Binder design notes: a minibinder against a tyrosine-type recombinase/integrase

The target is a tyrosine-type recombinase/integrase from Enterocloster clostridioformis, possibly one domain of it.
Target sequence: MNEKYLLRLQEDLRLKNFTQNTCNDYYRFTRRFLEFTGREAMSITYADIRRFIFHMKDNELKKASTINVYTAAIRFFFEYTLGFVWDPKKIPKMKRDRQLPVILTREQVNLLIGSMDNYKHKAITSTMYSSGLRVSEVCHLRYEDIRRSQKMIHVPLSKNWQDRYTILSDRNLEILTEYWYRYGRPRGWLFPSTVRDA
Starting minibinder, 87 residues: FDFFFDDDDDEFYLLVAKLLAYLAEDKDDEKADKVLDAAVDDDDFDELFSLLKDIAEKSKNPNFKQLLSQAYEFAKDNGIDIDDFFP

The two are predicted to dock like this:
């Protein structure tokens, strides 16, 4: 029913120089909205969008921040892909409620990392936490990406399509160094056992 | 129009880091390797969620059930269909 419009959406998202995650989210959110309505995209009204918002709020219990991202994806689809003029008064942004997540403190995470016996897991987890890297970014680091003299890590597959450097803490360097000696001094991929063969 | 970059991507890798930390406390290297393998592909959230559900159902450690609840909230907030993973 709406496949041609979703293909056009993918093209329009790629033209906007968004991150891959944003493109995937906007596609996924728009597709889910279209499936919810069961209607041809050119027939959809603001009433349909409002119904989806209330469904997310009342039935799925989604946070305001997430509903606002769905609305942004839907607005992009209608304005850019379908060429409609969007009236923001018809679909206002929801106010966010502040929630305190239940998480381990940074000190507690550091203690758990320090107690780890498996140095591969310890090094990966420490690098994620101390440098703010995703698992996929850590697992695709190469030996040369560890810039110890500059106390930096080079991340070649950055979220923003630019070379990215993050801090290499002294503690994380100590952990990475111990891992490296224990795991055969890898010279290519820093964590070769985590890299998928194509 | 408004375009957000949603901070939920950061919550995803923090969830993975917490999961790895709790598995290390239990000394479960096999499950930790499976979690890493699932998490390497950013698009494969379903596999990671299935692993977390299995771990939480079989473990006495309440931290895994707490992580499963956080993962459930993350999935709901991102429009991920997880009804197959919860009764």
């Amino acid at each position: 029913m709406n496949e041609k419009y979703l293909l056009r959406l993918q093209e329009d998202l790629r033209l906007k120089n968004f991150t891959q995650n944003t493109c995937n989210d906007y596609y996924r959110f728009t597709r889910r909205f279209l499936e919810f309505t069961g209607r041809e995209a050119m027939s959809i009204t603001y009433a349909d969008i409002r119904r989806f918002i209330f469904h997310m709020k009342d039935n799925e219990l989604k946070k305001a921040s997430t509903i606002n991202v769905y609305t942004a994806a839907i607005r992009f689809f209608f304005e850019y892909t379908l060429g409609f003029v969007w009236d923001p008064k018809k679909i206002p942004k929801m106010k966010r409620d502040r929630q305190l997540p239940v998480i381990l403190t940074r000190e507690q995470v550091n203690l758990l990392i320090g107690s780890m016996d498996n140095y591969k897991h310890k090094a990966i987890t420490s690098t994620m936490y101390s440098s703010g890297l995703r698992v996929s970014e850590v697992c695709h680091l190469r030996y040369e990406d560890i810039r110890r003299s500059q106390k930096m890590i080079h991340v070649p597959l950055s979220k923003n399509w630019q070379d990215r450097y993050t801090i290499l803490s002294d503690r994380n360097l100590e952990i990475l160094t111990e891992y490296w000696y224990r795991y055969g001094r890898p010279r290519g991929w820093l964590f070769p056992s985590t890299v998928r063969d194509a | 129009f408004d375009f957000f970059f949603d901070d939920d991507d950061d919550e995803f890798y923090l969830l993975v880091a917490k999961l790895l930390a709790y598995l290390a406390e239990d000394k479960d290297d096999e499950k930790a390797d499976k979690v890493l393998d699932a998490a390497v592909d950013d698009d494969d959230f379903d596999e990671l969620f299935s692993l977390l559900k299995d771990i939480a159902e079989k473990s006495k450690n309440p931290n895994f059930k707490q992580l499963l609840s956080q993962a459930y909230e993350f999935a709901k907030d991102n429009g991920i269909d997880i009804d197959d993973f919860f009764p």
Every structure, contact and change in binding described here is a computational estimate, not a measurement.

The first mutant carries three substitutions: Phe4Trp in the N-terminal loop, Leu36Arg in helix 2 and Asp43Glu in the loop after it. Here's the takeaway for Phe4Trp, Leu36Arg and Asp43Glu: binding is predicted to deteriorate. The model settles on no reliable placement for the starting design, which is the baseline here, or for this mutant. The contacts therefore can't explain the loss or assign it to one of the three. The baseline stays as it is.

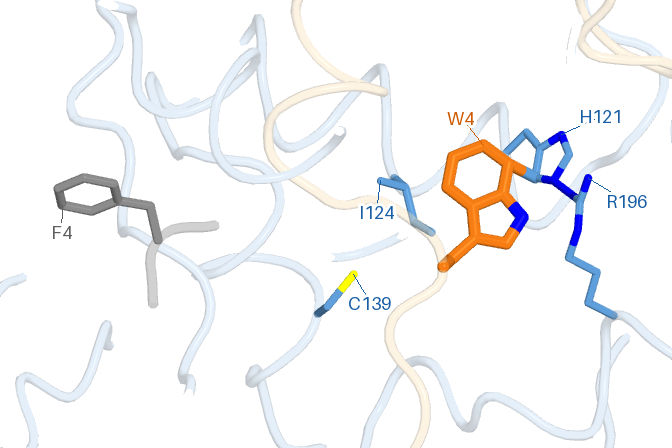
Close-up of Phe4Trp, with the old binder laid onto the new pose; the old side chain is gray, the new one orange, and the target's His121, Ile124, Cys139 and Arg196 are blue. The close-ups each come from a single predicted structure, whose polar contacts are dashed; a bond that most other predictions lack is treated as absent in the text.

The next mutant pairs Ala32Asn in helix 2 with Lys76Leu in helix 4. Given Ala32Asn and Lys76Leu, the model would expect binding that is diminished. One substitution puts a polar side chain where a small apolar one was, and the other trades a positive charge for an apolar side chain. Without a trustworthy pose on either side, neither can be singled out, and neither is kept.

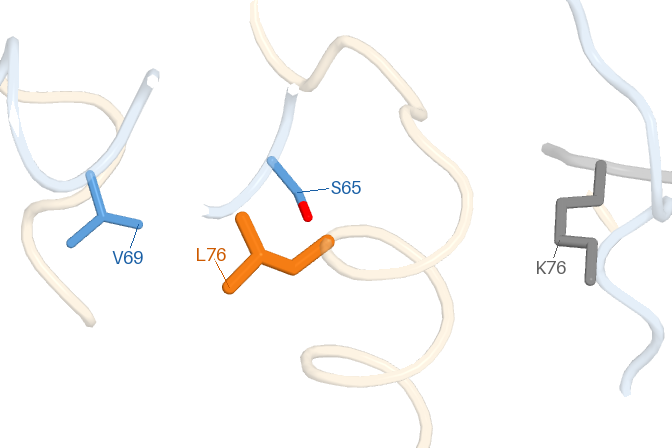
Close-up of Lys76Leu, with the old binder laid onto the new pose and the target's Ser65 and Val69 drawn.

Asn63Ile, in helix 4, is tested alone. So, the Asn63Ile mutant versus the baseline: they are predicted to bind about the same. A polar side chain becomes a branched apolar one, but the placement is uncertain before and after, so no contact can be credited or blamed. The substitution is not carried forward.

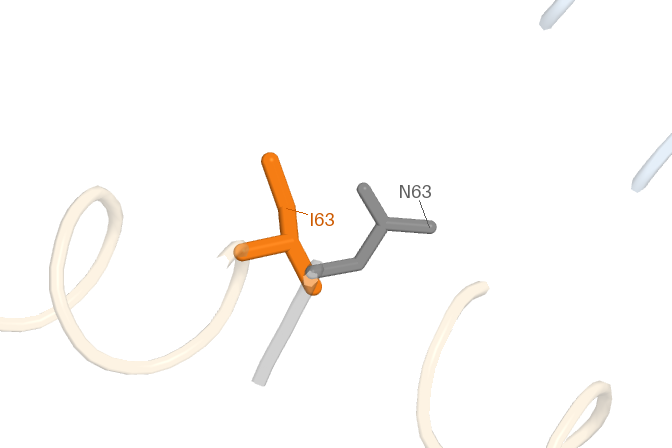
Close-up of Asn63Ile, with no target residue close enough to be drawn.

Val40Ala trims a side chain near the end of helix 2. Engagement of the target by the Val40Ala mutant is predicted to persist essentially unchanged. The baseline offers no dependable contact to compare with. In the mutant, the binder's Ala40 only grazes the target's Ser136, His140 and Thr194, as might be expected of so short a side chain. The baseline keeps Val40.

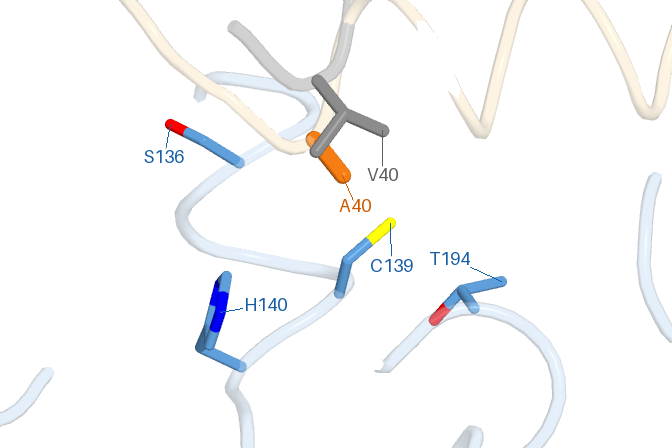
Close-up of Val40Ala, with the target's Ser136, Cys139, His140 and Thr194 drawn.

Lys18Phe in helix 1 comes together with Asp41Glu in the loop after helix 2. The way I see it, Lys18Phe with Asp41Glu is a predicted non-event for binding. Position 18 goes from charged to aromatic, while position 41 keeps its negative charge on a longer side chain. Neither residue has a reliably placed contact before or after, so the contacts don't explain the result. Neither substitution is kept.

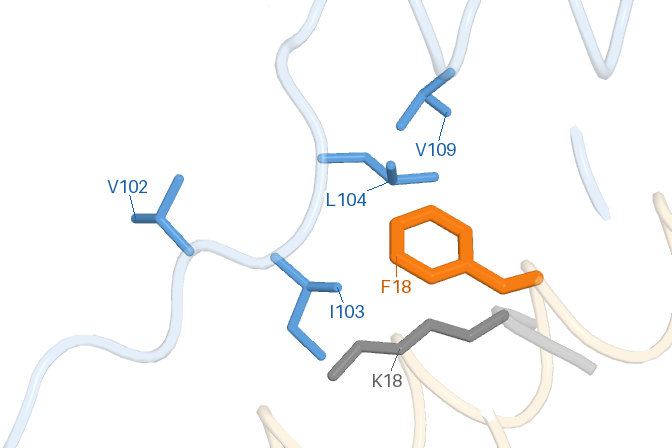
Close-up of Lys18Phe, with the target's Val102, Ile103, Leu104 and Val109 drawn.

Another triple mutant combines Phe5Asp in the N-terminal loop, Lys18Gln in helix 1 and Asp81Asn in the C-terminal loop. Here's the takeaway for Phe5Asp, Lys18Gln and Asp81Asn: binding is predicted to improve. The baseline had no dependable pose. Now the binder's Asp5 lies at the edge of the target's Lys159, Gln18 lightly meets Ile103 and Leu104, and Asn81 rests against Asn21. Asp5 has a charge opposite to that of Lys159, which may help, but the three arrive together and can't be ranked. All three enter the new baseline.

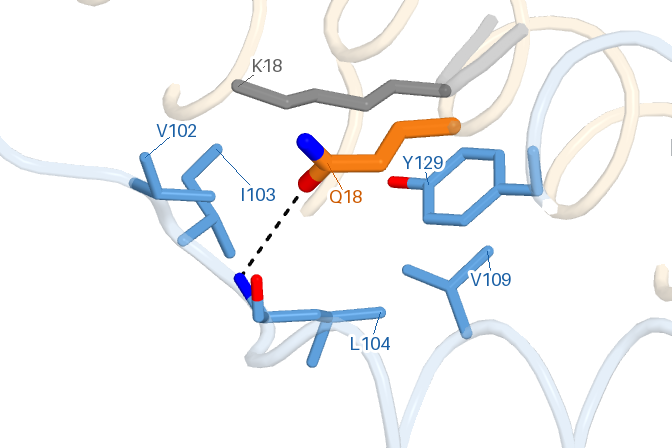
Close-up of Lys18Gln, with the target's Val102, Ile103, Leu104, Val109 and Tyr129 drawn.

Asn63Phe returns to helix 4 with an aromatic side chain. Given Asn63Phe, the model would expect binding that is greatly diminished. In the baseline, the binder's Asn63 makes no steady contact with the target, so no interaction is being removed there. With Phe63, however, the model no longer finds a placement it can trust. A bulky aromatic may be poorly tolerated here, though the contacts don't show why. Asn63 stays.

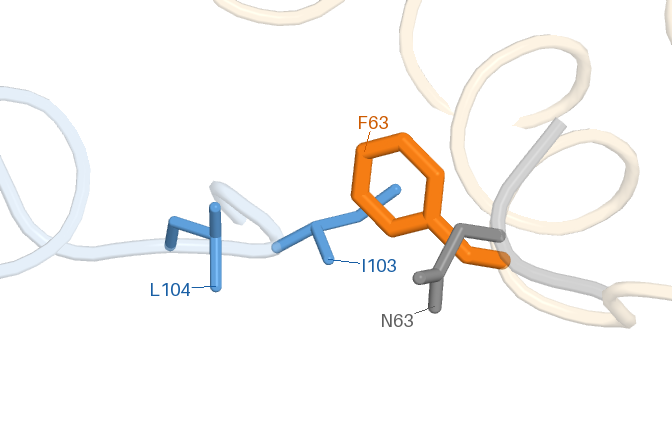
Close-up of Asn63Phe, with the mutant laid onto the earlier design's pose and the target's Ile103 and Leu104 drawn.

Two helix substitutions follow together: Tyr13Arg in helix 1 and Ala32Ile in helix 2. So, the Tyr13Arg and Ala32Ile mutant versus the baseline: the mutant is predicted to bind tighter. The binder's Tyr13 lay against the target's Met128 and Gly132. Arg13 keeps both, adds Leu133, and its side chain hydrogen-bonds to the backbone of Gly132. Ile32 still meets His121, as Ala32 did, but with more apolar surface. The added polar and apolar contacts may both contribute, and the pair can't be separated. Both are carried forward.

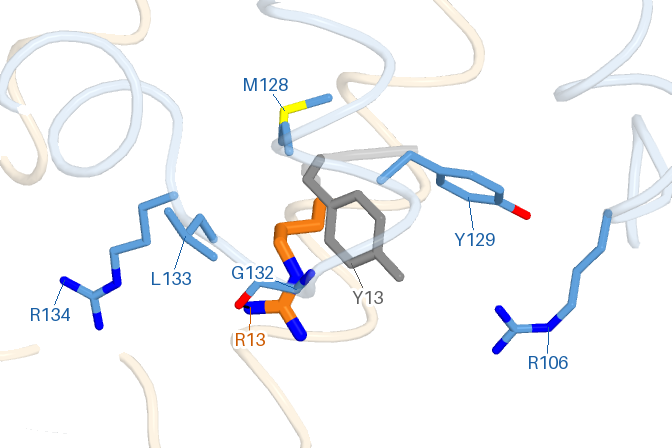
Close-up of Tyr13Arg, with the target's Arg106, Met128, Tyr129, Gly132, Leu133 and Arg134 drawn.

The next mutant joins Phe3Tyr in the N-terminal loop, Ala21Leu in helix 1 and Leu36Ile in helix 2. Engagement of the target by the Phe3Tyr, Ala21Leu and Leu36Ile mutant is predicted to intensify. The binder's Ala21 touched only the target's Leu112, whereas Leu21 reaches Leu104, Val109, Leu112, Thr125 and Tyr129. Residue 3 moves from Phe18 to Tyr26, and residue 36 from Ile124 and Val135 to Thr194. The larger apolar side chain at 21 plausibly helps, but it is not isolated. All three join the baseline.

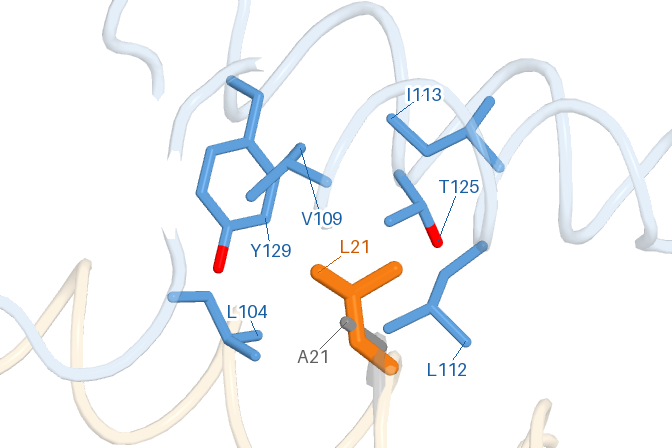
Close-up of Ala21Leu, with the target's Leu104, Val109, Leu112, Ile113, Thr125 and Tyr129 drawn.

Glu47Gln removes a negative charge from helix 3. The way I see it, Glu47Gln is a predicted non-event for binding. The binder's residue 47 has no steady contact with the target in either form, which fits the flat result. Elsewhere, the binder's Asp44 gains a hydrogen bond to Asn17 while Gln66 leaves Ile103. The baseline keeps Glu47.

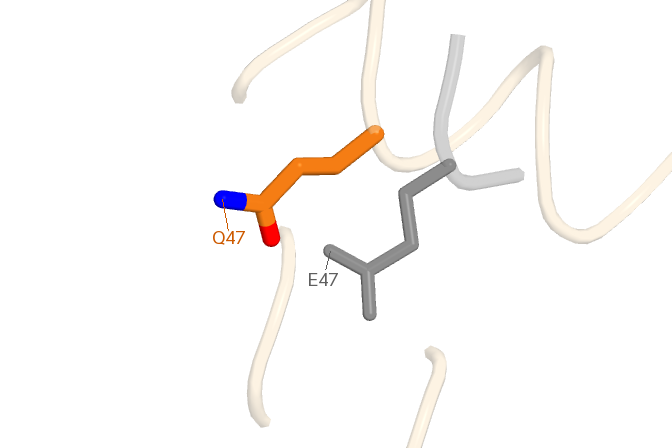
Close-up of Glu47Gln, with no target residue close enough to be drawn.

Ala39Leu enlarges an apolar side chain in helix 2. Here's the takeaway for Ala39Leu: binding is predicted to deteriorate sharply. Both the binder's Ala39 and its replacement sit against the target's Val135, but the whole pose shifts. Arg13 loses Gly132 and Leu133, and new contacts from the binder's Asp6 and Asp9 to Arg134 do not make up for the change. The likely reason is size: the extra bulk may not fit this close contact. Ala39 stays.

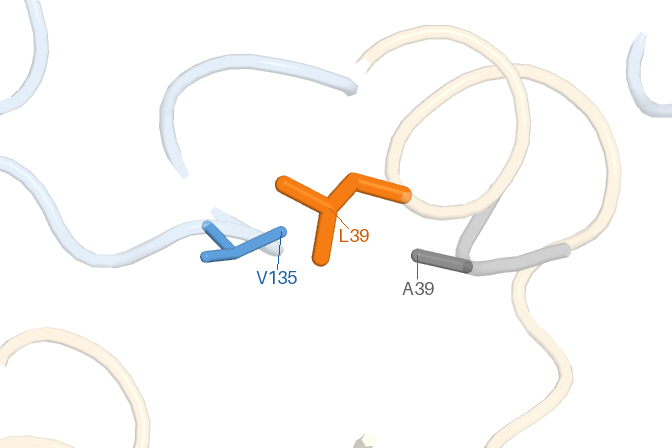
Close-up of Ala39Leu, with the target's Val135 drawn.

A further triple mutant contains Asp2Ala in the N-terminal loop, Arg13Trp in helix 1 and Gln66Lys in helix 4. Given Asp2Ala, Arg13Trp and Gln66Lys, the model would expect binding that is greatly diminished. The binder's Asp2 sat against the target's Lys159, and Ala2 only skims Lys93. Arg13 hydrogen-bonded to the backbone of Met128, a bond absent with Trp13, which lies against Arg134 and Val135. Residue 66 moves from Ile103 to Val102. Lost charge and hydrogen bonding may matter, but the shares are unknown. None is kept.

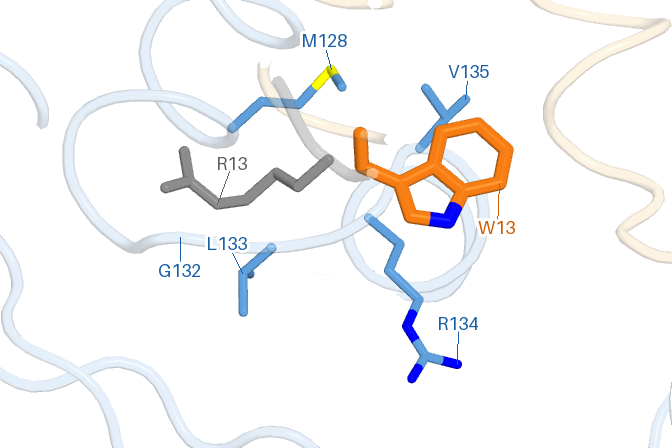
Close-up of Arg13Trp, with the target's Met128, Gly132, Leu133, Arg134 and Val135 drawn.

Phe1Met in the N-terminal loop, Phe12Tyr in helix 1 and Asp46Glu in helix 3 are tried together. So, the Phe1Met, Phe12Tyr and Asp46Glu mutant versus the baseline: they are predicted to bind about the same. The binder's Met1 gives up the contacts Phe1 had with the target's Phe18 and Phe76. Residue 12 stays at the fringe of Arg134, while Glu46 makes fuller contact with Phe18 and Thr19 than Asp46 did with Thr19. These losses and gains may offset one another. The baseline is unchanged.

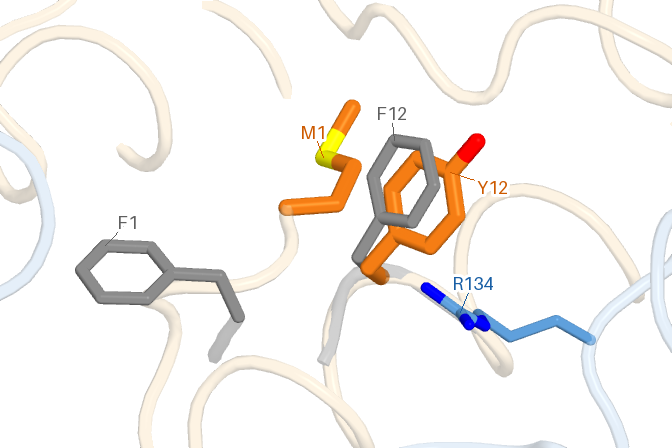
Close-up of Phe1Met and Phe12Tyr, with the old binder laid onto the new pose and the target's Arg134 drawn.

Tyr3Glu in the N-terminal loop is paired with Asp84Thr in the C-terminal loop. Engagement of the target by the Tyr3Glu and Asp84Thr mutant is predicted to persist about unchanged. The binder's Tyr3 loses its contact with the target's Tyr26 when it becomes Glu, and residue 84 trades a light touch on Asn21 for one on Thr19. The pose also shifts, so the contacts give no simple reason for the even result. Neither substitution is kept.

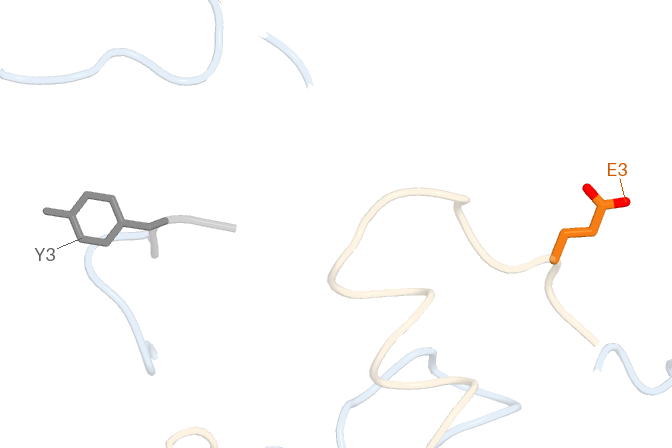
Close-up of Tyr3Glu, with the old binder laid onto the new pose and no target residue close enough to be drawn.

Ala17Ile, in helix 1, is tested alone. The way I see it, Ala17Ile is a predicted gain for binding. The binder's Ala17 met only the target's Tyr129, while Ile17 meets both Met128 and Tyr129. The larger apolar side chain probably covers more of this apolar patch, even though Leu21 lets go of Leu104 and Gln66 of Ile103. Ile17 enters the baseline.

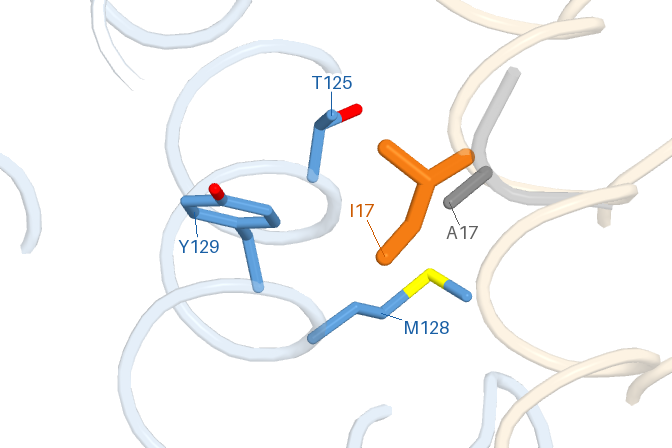
Close-up of Ala17Ile, with the target's Thr125, Met128 and Tyr129 drawn.

Asp37Glu in helix 2 is combined with Gln70Asn in helix 4. Here's the takeaway for Asp37Glu and Gln70Asn: binding is predicted to hold about steady. The binder's Asp37 made a hydrogen bond through its own backbone to the target's Arg196, and Glu37 only brushes that residue. Asn70 has looser contact around Pro101 than Gln70 had. A new hydrogen bond from Gln18 to the backbone of Ile103 may compensate. The baseline keeps Asp37 and Gln70.

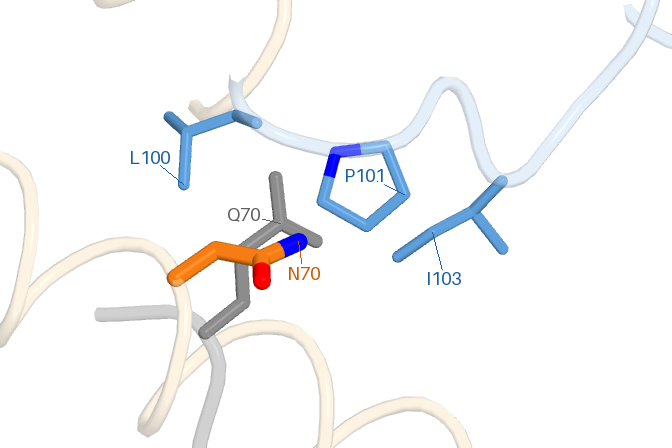
Close-up of Gln70Asn, with the target's Leu100, Pro101 and Ile103 drawn.

The overall best is therefore the Ala17Ile mutant, which also carries Phe3Tyr, Phe5Asp, Tyr13Arg, Lys18Gln, Ala21Leu, Ala32Ile, Leu36Ile and Asp81Asn. It is predicted to bind far better than the starting design, with a confidently modelled interface.
Best design: FDYFDDDDDDEFRLLVIQLLLYLAEDKDDEKIDKVIDAAVDDDDFDELFSLLKDIAEKSKNPNFKQLLSQAYEFAKDNGINIDDFFP

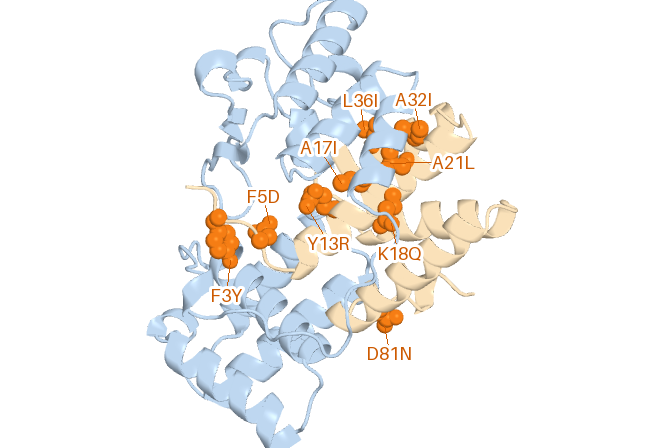
The whole complex, with the target pale blue, the binder pale orange, and the side chains that differ from the start shown as orange spheres.

What this target wants, as far as the predictions show, is an apolar core ringed by well-placed charge. Helix 1 of the binder supplies much of the core. Position 17 favors Ile over Ala against Met128 and Tyr129, the clearest gain because it was tested alone. Leu21 fits among Val109, Leu112, Ile113 and Thr125, though its benefit was never separated from its partners'. Position 13 appears to suit Arg, which reaches the backbone of Met128, better than Tyr or Trp, but every change there came with others.

Helix 2 needs side chains of the right size. Ala39 should stay small against Val135, since Leu alone is predicted to be very costly. Ile32 against His121 and Ile36 against Thr194 belong to improved designs, while Asn32 and Arg36 appeared in weaker ones, always in company.

Around this core, the target's positive residues favor acidic partners. In the best model, the binder's Asp8 pairs with Lys93, Glu11 with Arg98, Asp33 with Lys120, Asp41 with Arg196, Asp43 with Arg134, and Asp77 with Arg96 and Arg98. Most of these were never varied, so their value is inferred from the contacts.

The predictions favor avoiding Phe at position 63, even though residue 63 makes no steady contact, and extra bulk at 39. Substitutions at 47, and the pairs tried at 3 with 84 and at 37 with 70, changed little, so those positions look like less promising places to seek gains.